# Substitutions in a minibinder against an HD domain-containing protein

The target was an HD domain-containing protein from Desulfovibrionaceae.

Target sequence: MTIDIMGHRERFLAFVENYVAGAQNGPLRLKVEHSFRVLEHAELLATTELSAAPEAADQETARAALLAALYHDCGRFPQFRDYHTFMDAQSVDHAQLGVDVIREQGFLRSEPDRVRELVETAVRLHNRYALPPDLTPEARLIADMVRDADKLDILRIMVEHLDGALPEKDSVFLSVRDDPDAWTPSVVADVLAGRVARYGDLRYVNDFRLLLGTWLHELNFPATREALARSGLMNTVLDGLPHAPEVDKAAAYLRGLLPGRTTDSAREASDVQNLKK

Starting binder: MKLTKKEKEKEKELKEKVVKFIYLIINIDREKIGKANPPFVLILLANKFGSSEKDKKIIRKLIKYVLKNYKDYKNEEDFKRAKKLAKEILKLLN

The two are predicted to dock like this:
Amino acid sequence: MTIDIMGHRERFLAFVENYVAGAQNGPLRLKVEHSFRVLEHAELLATTELSAAPEAADQETARAALLAALYHDCGRFPQFRDYHTFMDAQSVDHAQLGVDVIREQGFLRSEPDRVRELVETAVRLHNRYALPPDLTPEARLIADMVRDADKLDILRIMVEHLDGALPEKDSVFLSVRDDPDAWTPSVVADVLAGRVARYGDLRYVNDFRLLLGTWLHELNFPATREALARSGLMNTVLDGLPHAPEVDKAAAYLRGLLPGRTTDSAREASDVQNLKK
Amino acid sequence: MKLTKKEKEKEKELKEKVVKFIYLIINIDREKIGKANPPFVLILLANKFGSSEKDKKIIRKLIKYVLKNYKDYKNEEDFKRAKKLAKEILKLLN
């Protein structure tokens, strides 16, 4: 199944050039890059998860997932222009604004009505923690693919900040202390209880590492967990933790949530080592 | 323009309190409203808050909006903490 969305990529780029042309639009450039990486993750998820079910073979469904991923954050551009913030609480719901942008720009004018409805639903709902219970299975599937694809790229960006890859890694970024030997016991307790940790409880960089690990509980697809495992991102997060009994236990719990190597994969890695000899 | 040591400390305290305030609202958004706002975007934006009059105006508007429109959550611990923190932030803006 080959899905060609080159025309949509070109429409999106033309649209965002109106917003990123200024010297001080670094945050908007990050959103452009983010949108394309989310699209890449959605391509993987659609290929993997849709081929496993009869409805997943529908090219329109796969096409809707890719378009929803590409356009999911398009509301961020007028949101930032008009309100100078990415906070929905002070401005406008960027997800609904994204639907308004899609309609105003005519991004989906060449698509069937079914594809347009699926894309708009997924974009409108991508910022919801829980989806409405009355969604059709297809609409739910597409929305969950966008949400998982989005988390994969956000996690990558956060990990790059932890490693100092971003130029603005200062102590104020996360409102946490960079003490490599400190952590907050309540954050460890949340991890061990299988809960998603709370941003308000963070005191140390290690608490943030633990919080990122708890995002594993929010992923909707096995393919997402596999992609995360292959990326090495979670290893980077967890390997930075101090070696203390409770922290080691929390790290082991989180590693156990990732797909492990199969017996064949472990044998394959061993075979590579033998060839090097 | 060169900030004094005291002005740099005040600006750092302001940024830390604004980030924490935002975290508390994100928790309410997630747990009570059902929105999963990506925190990296908000953290990056919060680090742009300085002591300019434009930044102070934005922070005041954010606080005013939140206190007015989240009052249905007044009994939630995160809102109580956010309200206390908002008072401290407003003091720093003066």
């Amino acid at each position: 199944m080959t899905i060609d969305i080159m025309g949509h990529r070109e429409r999106f780029l033309a649209f965002v050039e109106n917003y990123v042309a200024g010297a001080q639009n670094g945050p908007l450039r990050l959103k452009v890059e983010h949108s394309f990486r989310v699209l890449e993750h959605a391509e993987l998820l659609a290929t993997t998860e849709l081929s496993a079910a009869p409805e997943a073979a529908d090219q329109e469904t796969a096409r809707a997932a890719l378009l929803a991923a590409l356009y999911h954050d398009c509301g961020r551009f007028p949101q930032f222009r008009d309100y100078h913030t990415f906070m929905d609480a002070q401005s406008v719901d960027h997800a609904q604004l994204g639907v308004d942008v899609i309609r105003e720009q005519g991004f989906l004018r060449s698509e069937p009505d079914r594809v347009r409805e699926l894309v708009e639903t997924a974009v409108r709902l991508h910022n919801r923690y829980a989806l409405p219970p009355d969604l059709t299975p297809e609409a739910r599937l597409i929305a969950d693919m966008v949400r998982d694809a989005d988390k994969l790229d956000i996690l990558r960006i956060m990990v790059e900040h932890l490693d100092g890859a971003l130029p603005e890694k200062d102590s104020v970024f996360l409102s946490v202390r960079d003490d490599p030997d400190a952590w907050t016991p309540s954050v460890v307790a949340d991890v061990l209880a299988g809960r998603v940790a709370r941003y308000g409880d963070l005191r140390y960089v290690n608490d943030f590492r633990l919080l990122l690990g708890t995002w594993l509980h929010e992923l909707n697809f096995p393919a997402t967990r596999e992609a995360l495992a292959r990326s090495g991102l979670m290893n980077t997060v967890l390997d930075g933790l101090p070696h203390a009994p409770e922290v080691d236990k929390a790290a082991a719990y989180l590693r156990g949530l990732l797909p492990g190597r199969t017996t064949d994969s472990a044998r394959e890695a061993s075979d590579v080592q033998n060839l090097k000899k | 323009m060169k900030l004094t040591k005291k002005e740099k400390e005040k600006e750092k305290e302001l940024k830390e309190k604004v980030v924490k305030f935002i975290y508390l609202i994100i928790n309410i958004d997630r747990e009570k409203i059902g929105k999963a706002n990506p925190p990296f975007v908000l953290i990056l934006l919060a680090n742009k808050f300085g002591s300019s009059e434009k930044d102070k105006k934005i922070i005041r508007k954010l606080i005013k909006y939140v206190l007015k429109n989240y009052k249905d959550y007044k009994n939630e611990e995160d809102f109580k903490r956010a309200k206390k923190l908002a008072k401290e932030i407003l003091k720093l803006l003066n």

All structures and outcomes here were predicted rather than measured, and real binding may differ.

## Round 1: I22N

Asparagine replaced Ile22 in the binder's first helix. The starting design had no reliable placement on the target, so the isoleucine's partners were unknown. The variant ranked worse and was dropped. It too could not be placed, leaving no contacts to explain the result.

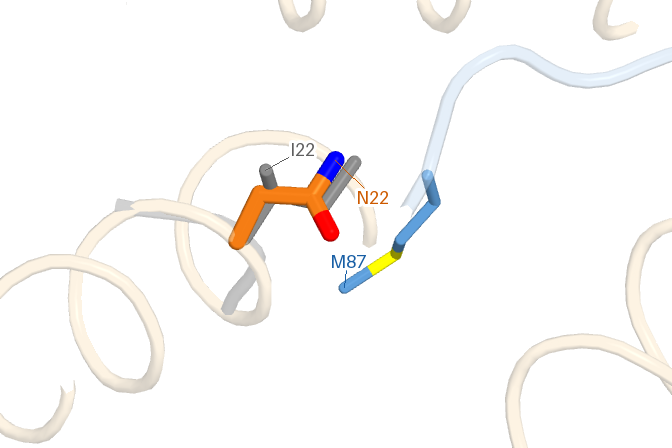
I22N near target Met87, with the old side chain gray, the new one orange and target residues blue. Throughout, dashed lines are the polar contacts of just the one model drawn; the text follows the consensus of the predictions, so the two can differ.

## Round 2: Y70D

Tyr70, in the binder's third helix and likewise without known partners, became aspartate. Predicted binding was weaker, and the starting sequence remained the working design. The binding mode was still unresolved, so the cause was unclear.

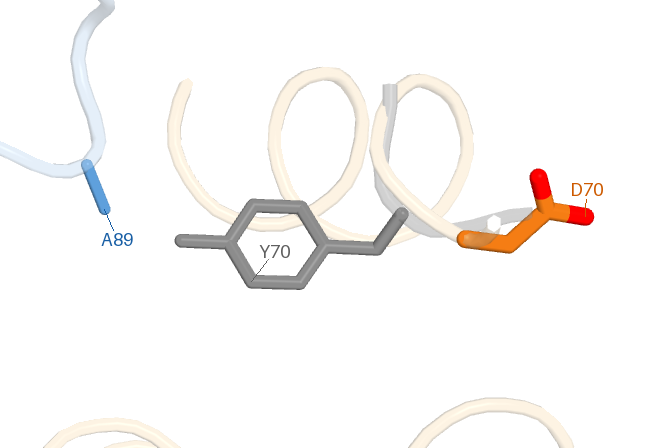
Y70D with target Ala89.

## Round 3: Y23M

Methionine replaced Tyr23, another first-helix residue with no assignable contacts. The ranking hardly moved, and the substitution was not kept. Met23 did settle against target Leu174 and Tyr199, plausible partners for a flexible, nonpolar side chain.

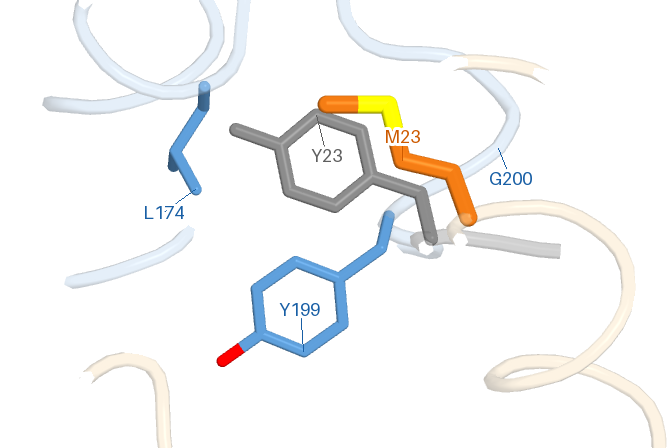
Y23M with target Leu174, Tyr199 and Gly200.

## Round 4: N27D

Asn27, also in the first helix and without defined partners, became aspartate. The variant was a far better predicted binder and became the working design. Asp27 lay against target Arg198 and Tyr199 and hydrogen-bonded to the backbone of Tyr199 and Gly200. A carboxylate accepts hydrogen bonds well from backbone amides and complements a nearby arginine, which probably anchored the helix.

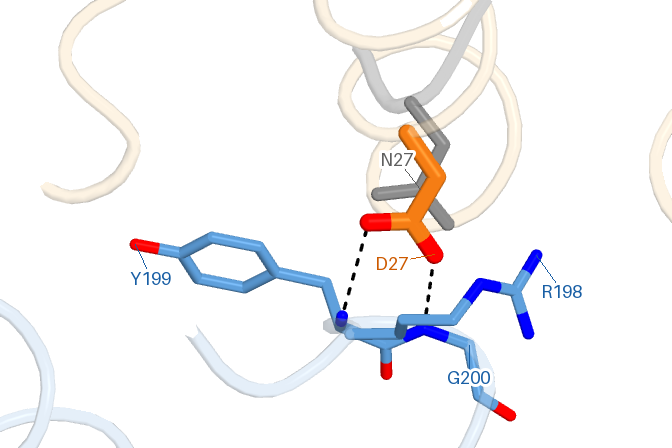
N27D with target Arg198, Tyr199 and Gly200.

## Round 5: E31Q

Glutamine replaced first-helix Glu31, which had formed a salt bridge with target Arg198. This was predicted to impair binding and was discarded. Neutral Gln31 only grazed the arginine, while the binder shifted and lost packing on target Met87 and His84. The rearrangement may have mattered as much as the missing charge.

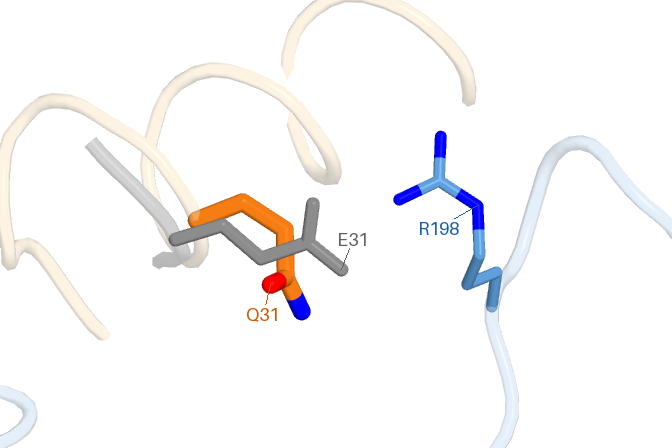
E31Q with target Arg198.

## Round 6: E31V, K35E and Y65G

Glu31, the partner of target Arg198, became valine. Loop residue Lys35, loosely touching a target patch that included Asp88 and Asp93, became glutamate. Third-helix Tyr65, which rested on target Ala89, became glycine. The combination ranked worse and was set aside.

In the shifted complex, Val31 and Gly65 made only marginal contact. Glu35 formed a backbone hydrogen bond with target Asn127, but binder Gly34 and Ala36 lost theirs to Tyr129 and Asn127. Lost packing and an acid introduced near acids were both plausible causes.

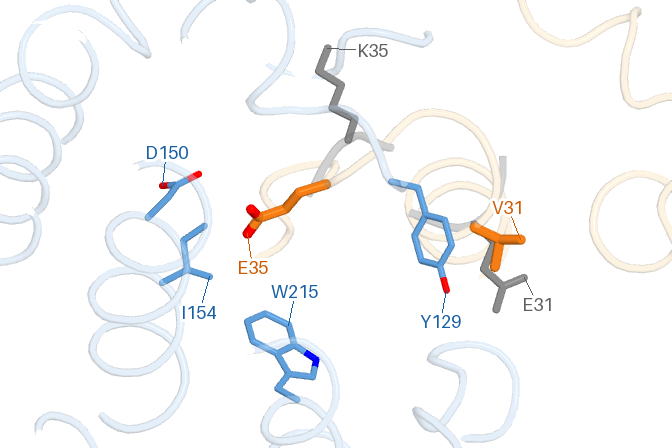
K35E and E31V with target Tyr129, Asp150, Ile154 and Trp215, the old binder superimposed on the new pose.

## Round 7: E16L

First-helix Glu16, which leaned on target Leu174, became leucine. Predicted binding was essentially unchanged, so the working design stood. Leu16 met target Ser175 instead, apparently trading one contact for another.

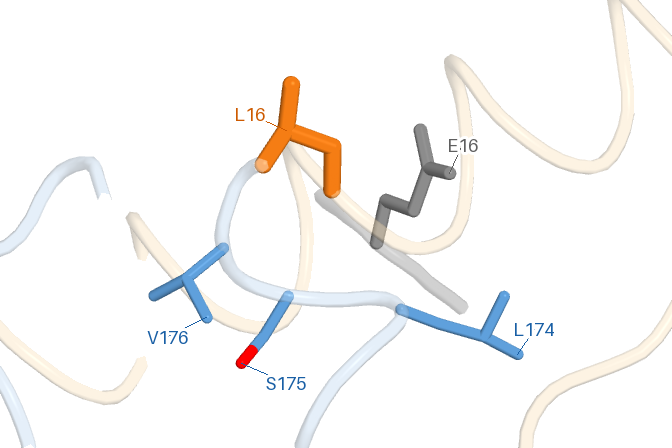
E16L with target Leu174, Ser175 and Val176.

## Round 8: L45D

Aspartate replaced Leu45, a second-helix residue with no consistent target contact. The substitution was expected to help and was carried forward. Asp45 hydrogen-bonded to target Thr85 and packed against Met87, while binder Leu44 and Asn47 reached target Phe173. An acceptor probably suited the threonine's surroundings better than a hydrocarbon did.

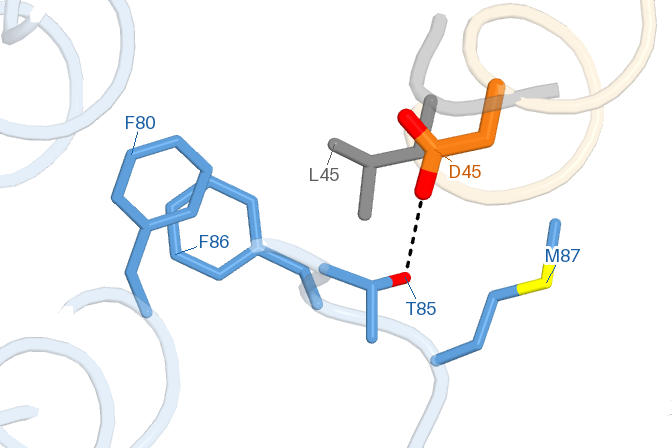
L45D with target Phe80, Thr85, Phe86 and Met87.

## Round 9: E16I and N37W

Glu16, now against target Ser175, became isoleucine, and loop residue Asn37, which had no regular partner, became tryptophan. The pair gave a poorer predicted binder and was dropped. Ile16 touched target Leu174 and Ser175, but Trp37 merely brushed Met87 and Ala89, and binder Ile43 and Leu44 left target Phe173. The bulky ring may have disturbed its neighbors, although it was not tested alone.

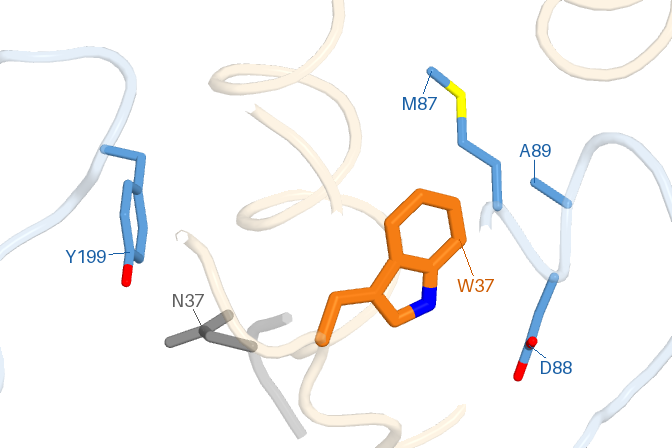
N37W with target Met87, Asp88, Ala89 and Tyr199.

## Round 10: V19D and D27Q

First-helix Val19, packed on target Ser175, became aspartate. Glutamine replaced Asp27, which had bonded to the target's Tyr199 and Gly200 backbone and now formed a salt bridge with Arg198. Predicted binding was much weaker, and neither substitution was kept.

The binder moved, and Asp19 hydrogen-bonded to Ser175. Gln27 retained the Tyr199 bond but lost the Gly200 bond and the salt bridge. Together with round 4, this suggested that position 27 needed a short acid, though Asp19 may have shared the blame.

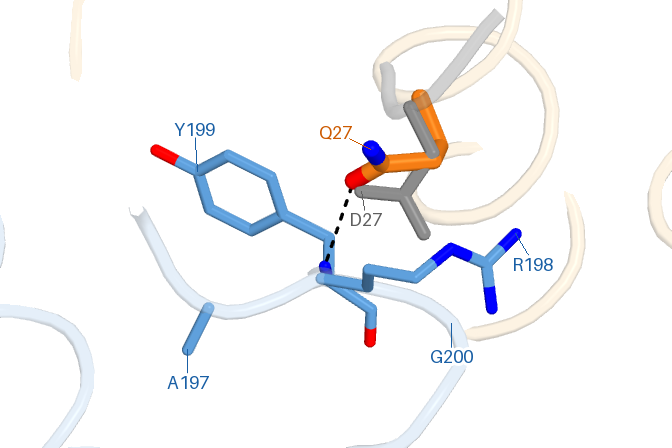
D27Q with target Ala197, Arg198, Tyr199 and Gly200.

## Round 11: I22N and L62H

Ile22, in faint contact with target Met87, became asparagine, and third-helix Leu62, against target Gln90, became histidine. The variant ranked better and became the working design.

With the binder repositioned, Asn22 packed on Met87 and hydrogen-bonded to Gln90. His62 bonded to the target's Tyr83 backbone and lay against Thr85 and Gln90. Both supplied polar groups to a largely polar surface. I22N alone had ranked worse in round 1, so either its effect depended on context or His62 carried the gain.

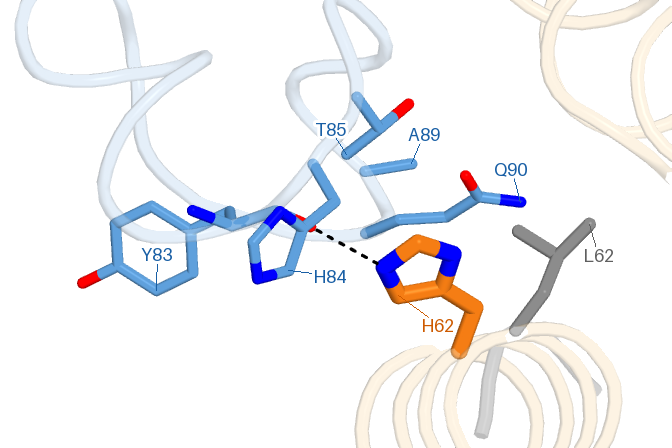
L62H with target Tyr83, His84, Thr85, Ala89 and Gln90.

## Round 12: Y23N

Asparagine replaced Tyr23, whose ring had packed against target Tyr199 and Phe208. The substitution was expected to hurt greatly and was rejected. The binder could no longer be placed reliably. Since methionine had been tolerated earlier, the position probably needed nonpolar bulk, which a short amide could not supply.

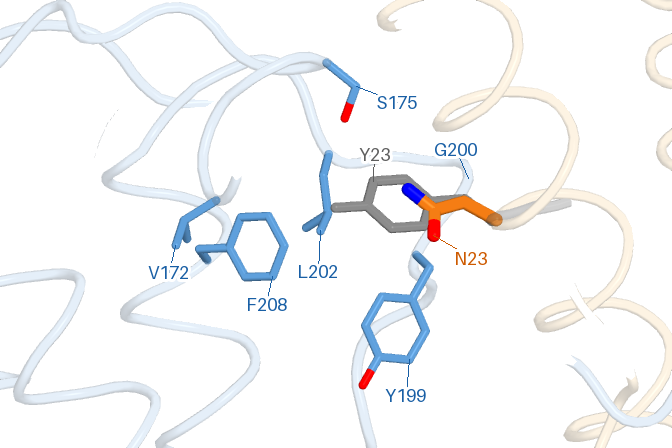
Y23N, overlaid on the earlier design's pose, with target residues including Tyr199 and Phe208.

## Round 13: F21R and K35P

First-helix Phe21, which just reached target Gln90, became arginine, and Lys35, now salt-bridged to target Asp93, became proline. This variant ranked far worse and was discarded. No dependable binding mode remained. Proline removed the charge and may have distorted the loop, while arginine may have disrupted the binder's own packing, but the effects could not be separated.

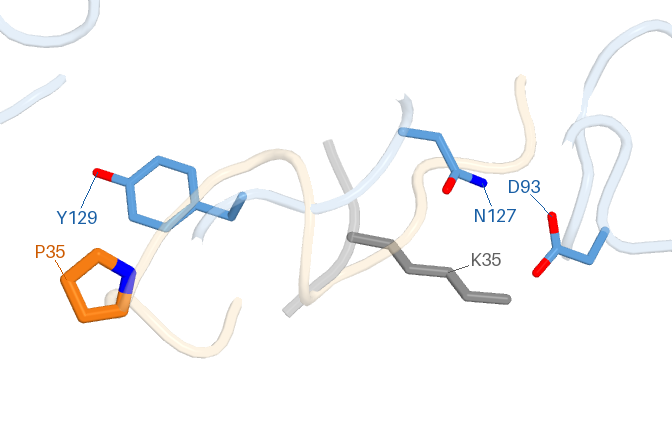
K35P, overlaid on the earlier design's pose, with target Asp93, Asn127 and Tyr129.

## Round 14: K15R, I26M and I43V

In the first helix, Lys15, against target Leu174, became arginine, and Ile26, against target Met87 and Tyr199, became methionine. Second-helix Ile43, touching target Met158, His161 and Val172, became valine. Predicted binding stayed about level, and the working design was retained. Arg15 moved to Val172, Met26 kept the same partners, and Val43 met His161, Phe173 and Leu174. These conservative substitutions seemed only to redistribute packing.

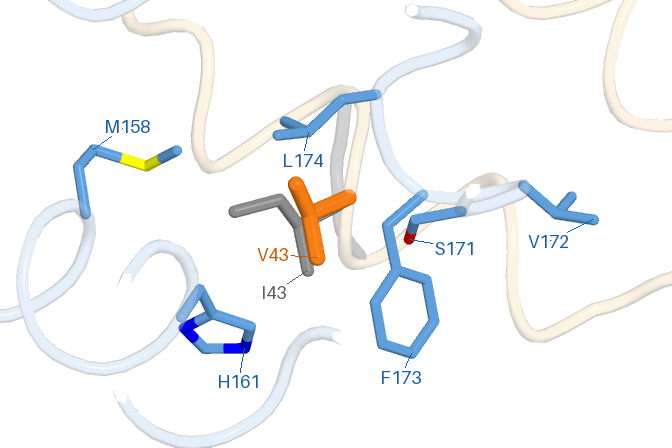
I43V with target residues including Met158, His161, Val172, Phe173 and Leu174.

## Round 15: Y23M, N37D and P38D

Tyr23, against target Tyr199 and Phe208, became methionine. In the binder's loop, aspartates replaced Asn37, which skimmed Tyr199, and Pro38, which rested on target Ile154. Predicted binding was stronger, and all three substitutions were carried forward.

Met23 kept the Tyr199 contact. Asp37 hydrogen-bonded to Tyr199 and target Trp215, Asp38 formed a salt bridge with target Arg76, and binder Pro39 took over Ile154. The acids plausibly helped by meeting hydrogen-bond donors and a positive charge, although neither was tested alone.

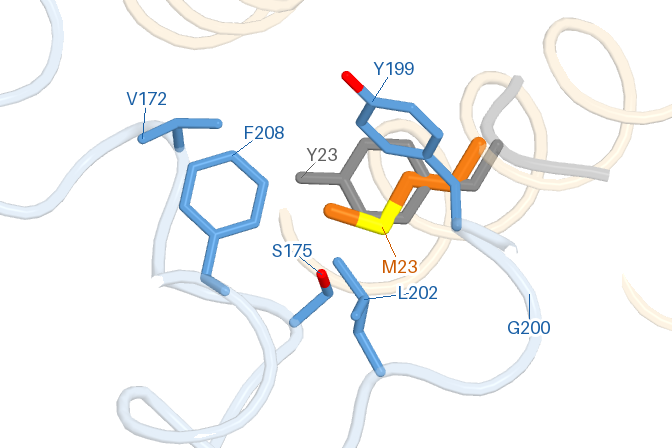
Y23M with target residues including Tyr199, Leu202 and Phe208.

## Round 16: L44N, Y70F and R81Y

Second-helix Leu44, against target Pro27 and Phe86, became asparagine. Tyr70, on target Ala89, became phenylalanine, and fourth-helix Arg81, bonded to the target's Gly200 backbone, became tyrosine. The set was predicted to impair binding and was dropped.

Phe70 still touched Ala89, but Asn44 kept only Phe86 and Tyr81 found no lasting partner. Binder Asp37 also lost its bond to target Trp215. Reduced nonpolar packing and lost hydrogen bonds probably contributed.

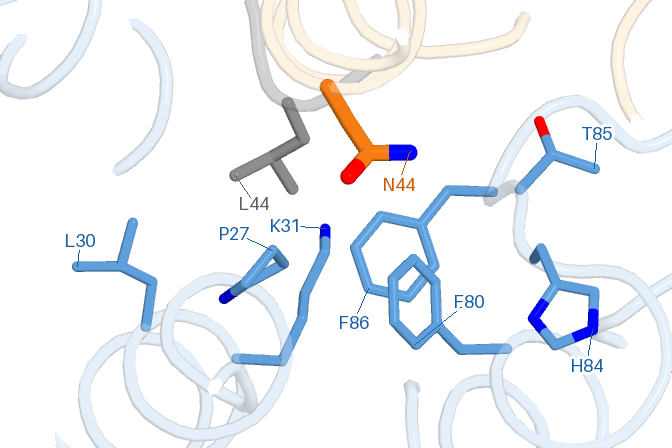
L44N with target residues including Pro27, Leu30 and Phe86.

## Round 17: E31S and V66A

Glu31, still paired with target Arg198, became serine, and third-helix Val66, against target Ala89 and Gln90, became alanine. The variant ranked about the same and was not adopted. Ser31 had no stable contact, and Ala66 scarcely reached the valine's partners. The salt bridge thus appeared dispensable here, perhaps because binder Asp27 and Asp78 also flanked Arg198 in the working design.

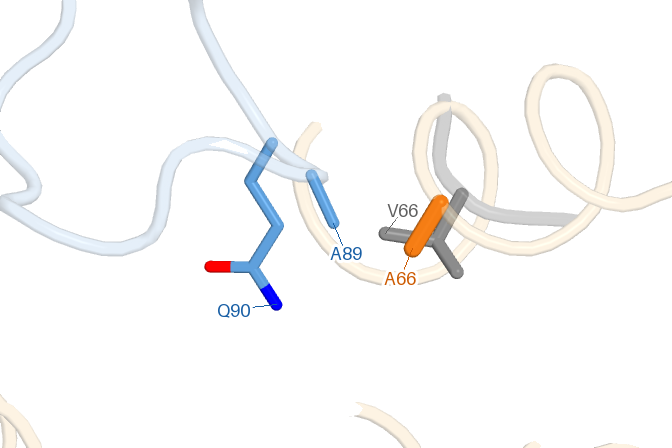
V66A with target Ala89 and Gln90.

## The resulting design

The best design came from round 15 and carried I22N, Y23M, N27D, N37D, P38D, L45D and L62H. It ranked far better than the start and had a confidently predicted interface.

Final binder: MKLTKKEKEKEKELKEKVVKFNMLIIDIDREKIGKADDPFVLILDANKFGSSEKDKKIIRKHIKYVLKNYKDYKNEEDFKRAKKLAKEILKLLN

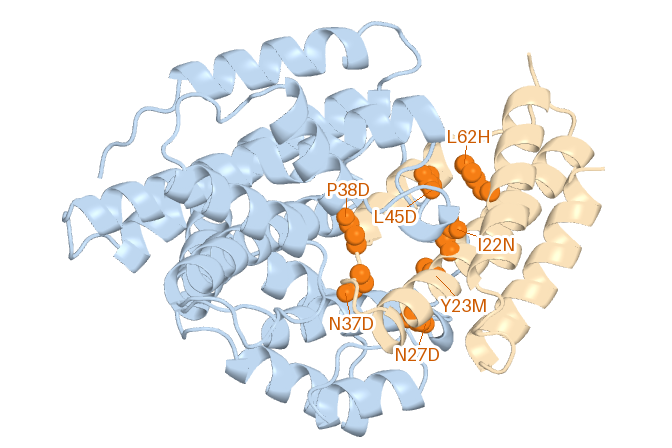
The final complex, with the target pale blue, the binder pale orange and the substituted side chains as orange spheres.

## What the predictions favored

The clearest preference was for aspartate at binder position 27, facing the target's Arg198–Gly200 loop. Aspartate at 45, beside target Thr85, also helped on its own. Support came only from combinations for acids at 37 and 38, facing target Tyr199, Trp215 and Arg76, and for hydrogen-bonding residues at 22 and 62, near target Gln90 and Tyr83.

Nonpolar packing complemented these polar contacts. Binder position 23 favored tyrosine or methionine against target Tyr199, and Pro39, Phe40, Ile43 and Leu44 covered neighboring hydrophobic target surfaces. Binder Lys35 matched target Asp88 and Asp93, within a loop whose backbone bonded to target Asn127 and Tyr129.

The predictions argued against a neutral amide at binder position 27 or a small polar residue at 23. Less conclusively, they disfavored glutamate or proline at 35, tryptophan at 37, and the combined loss of Leu44 and Arg81.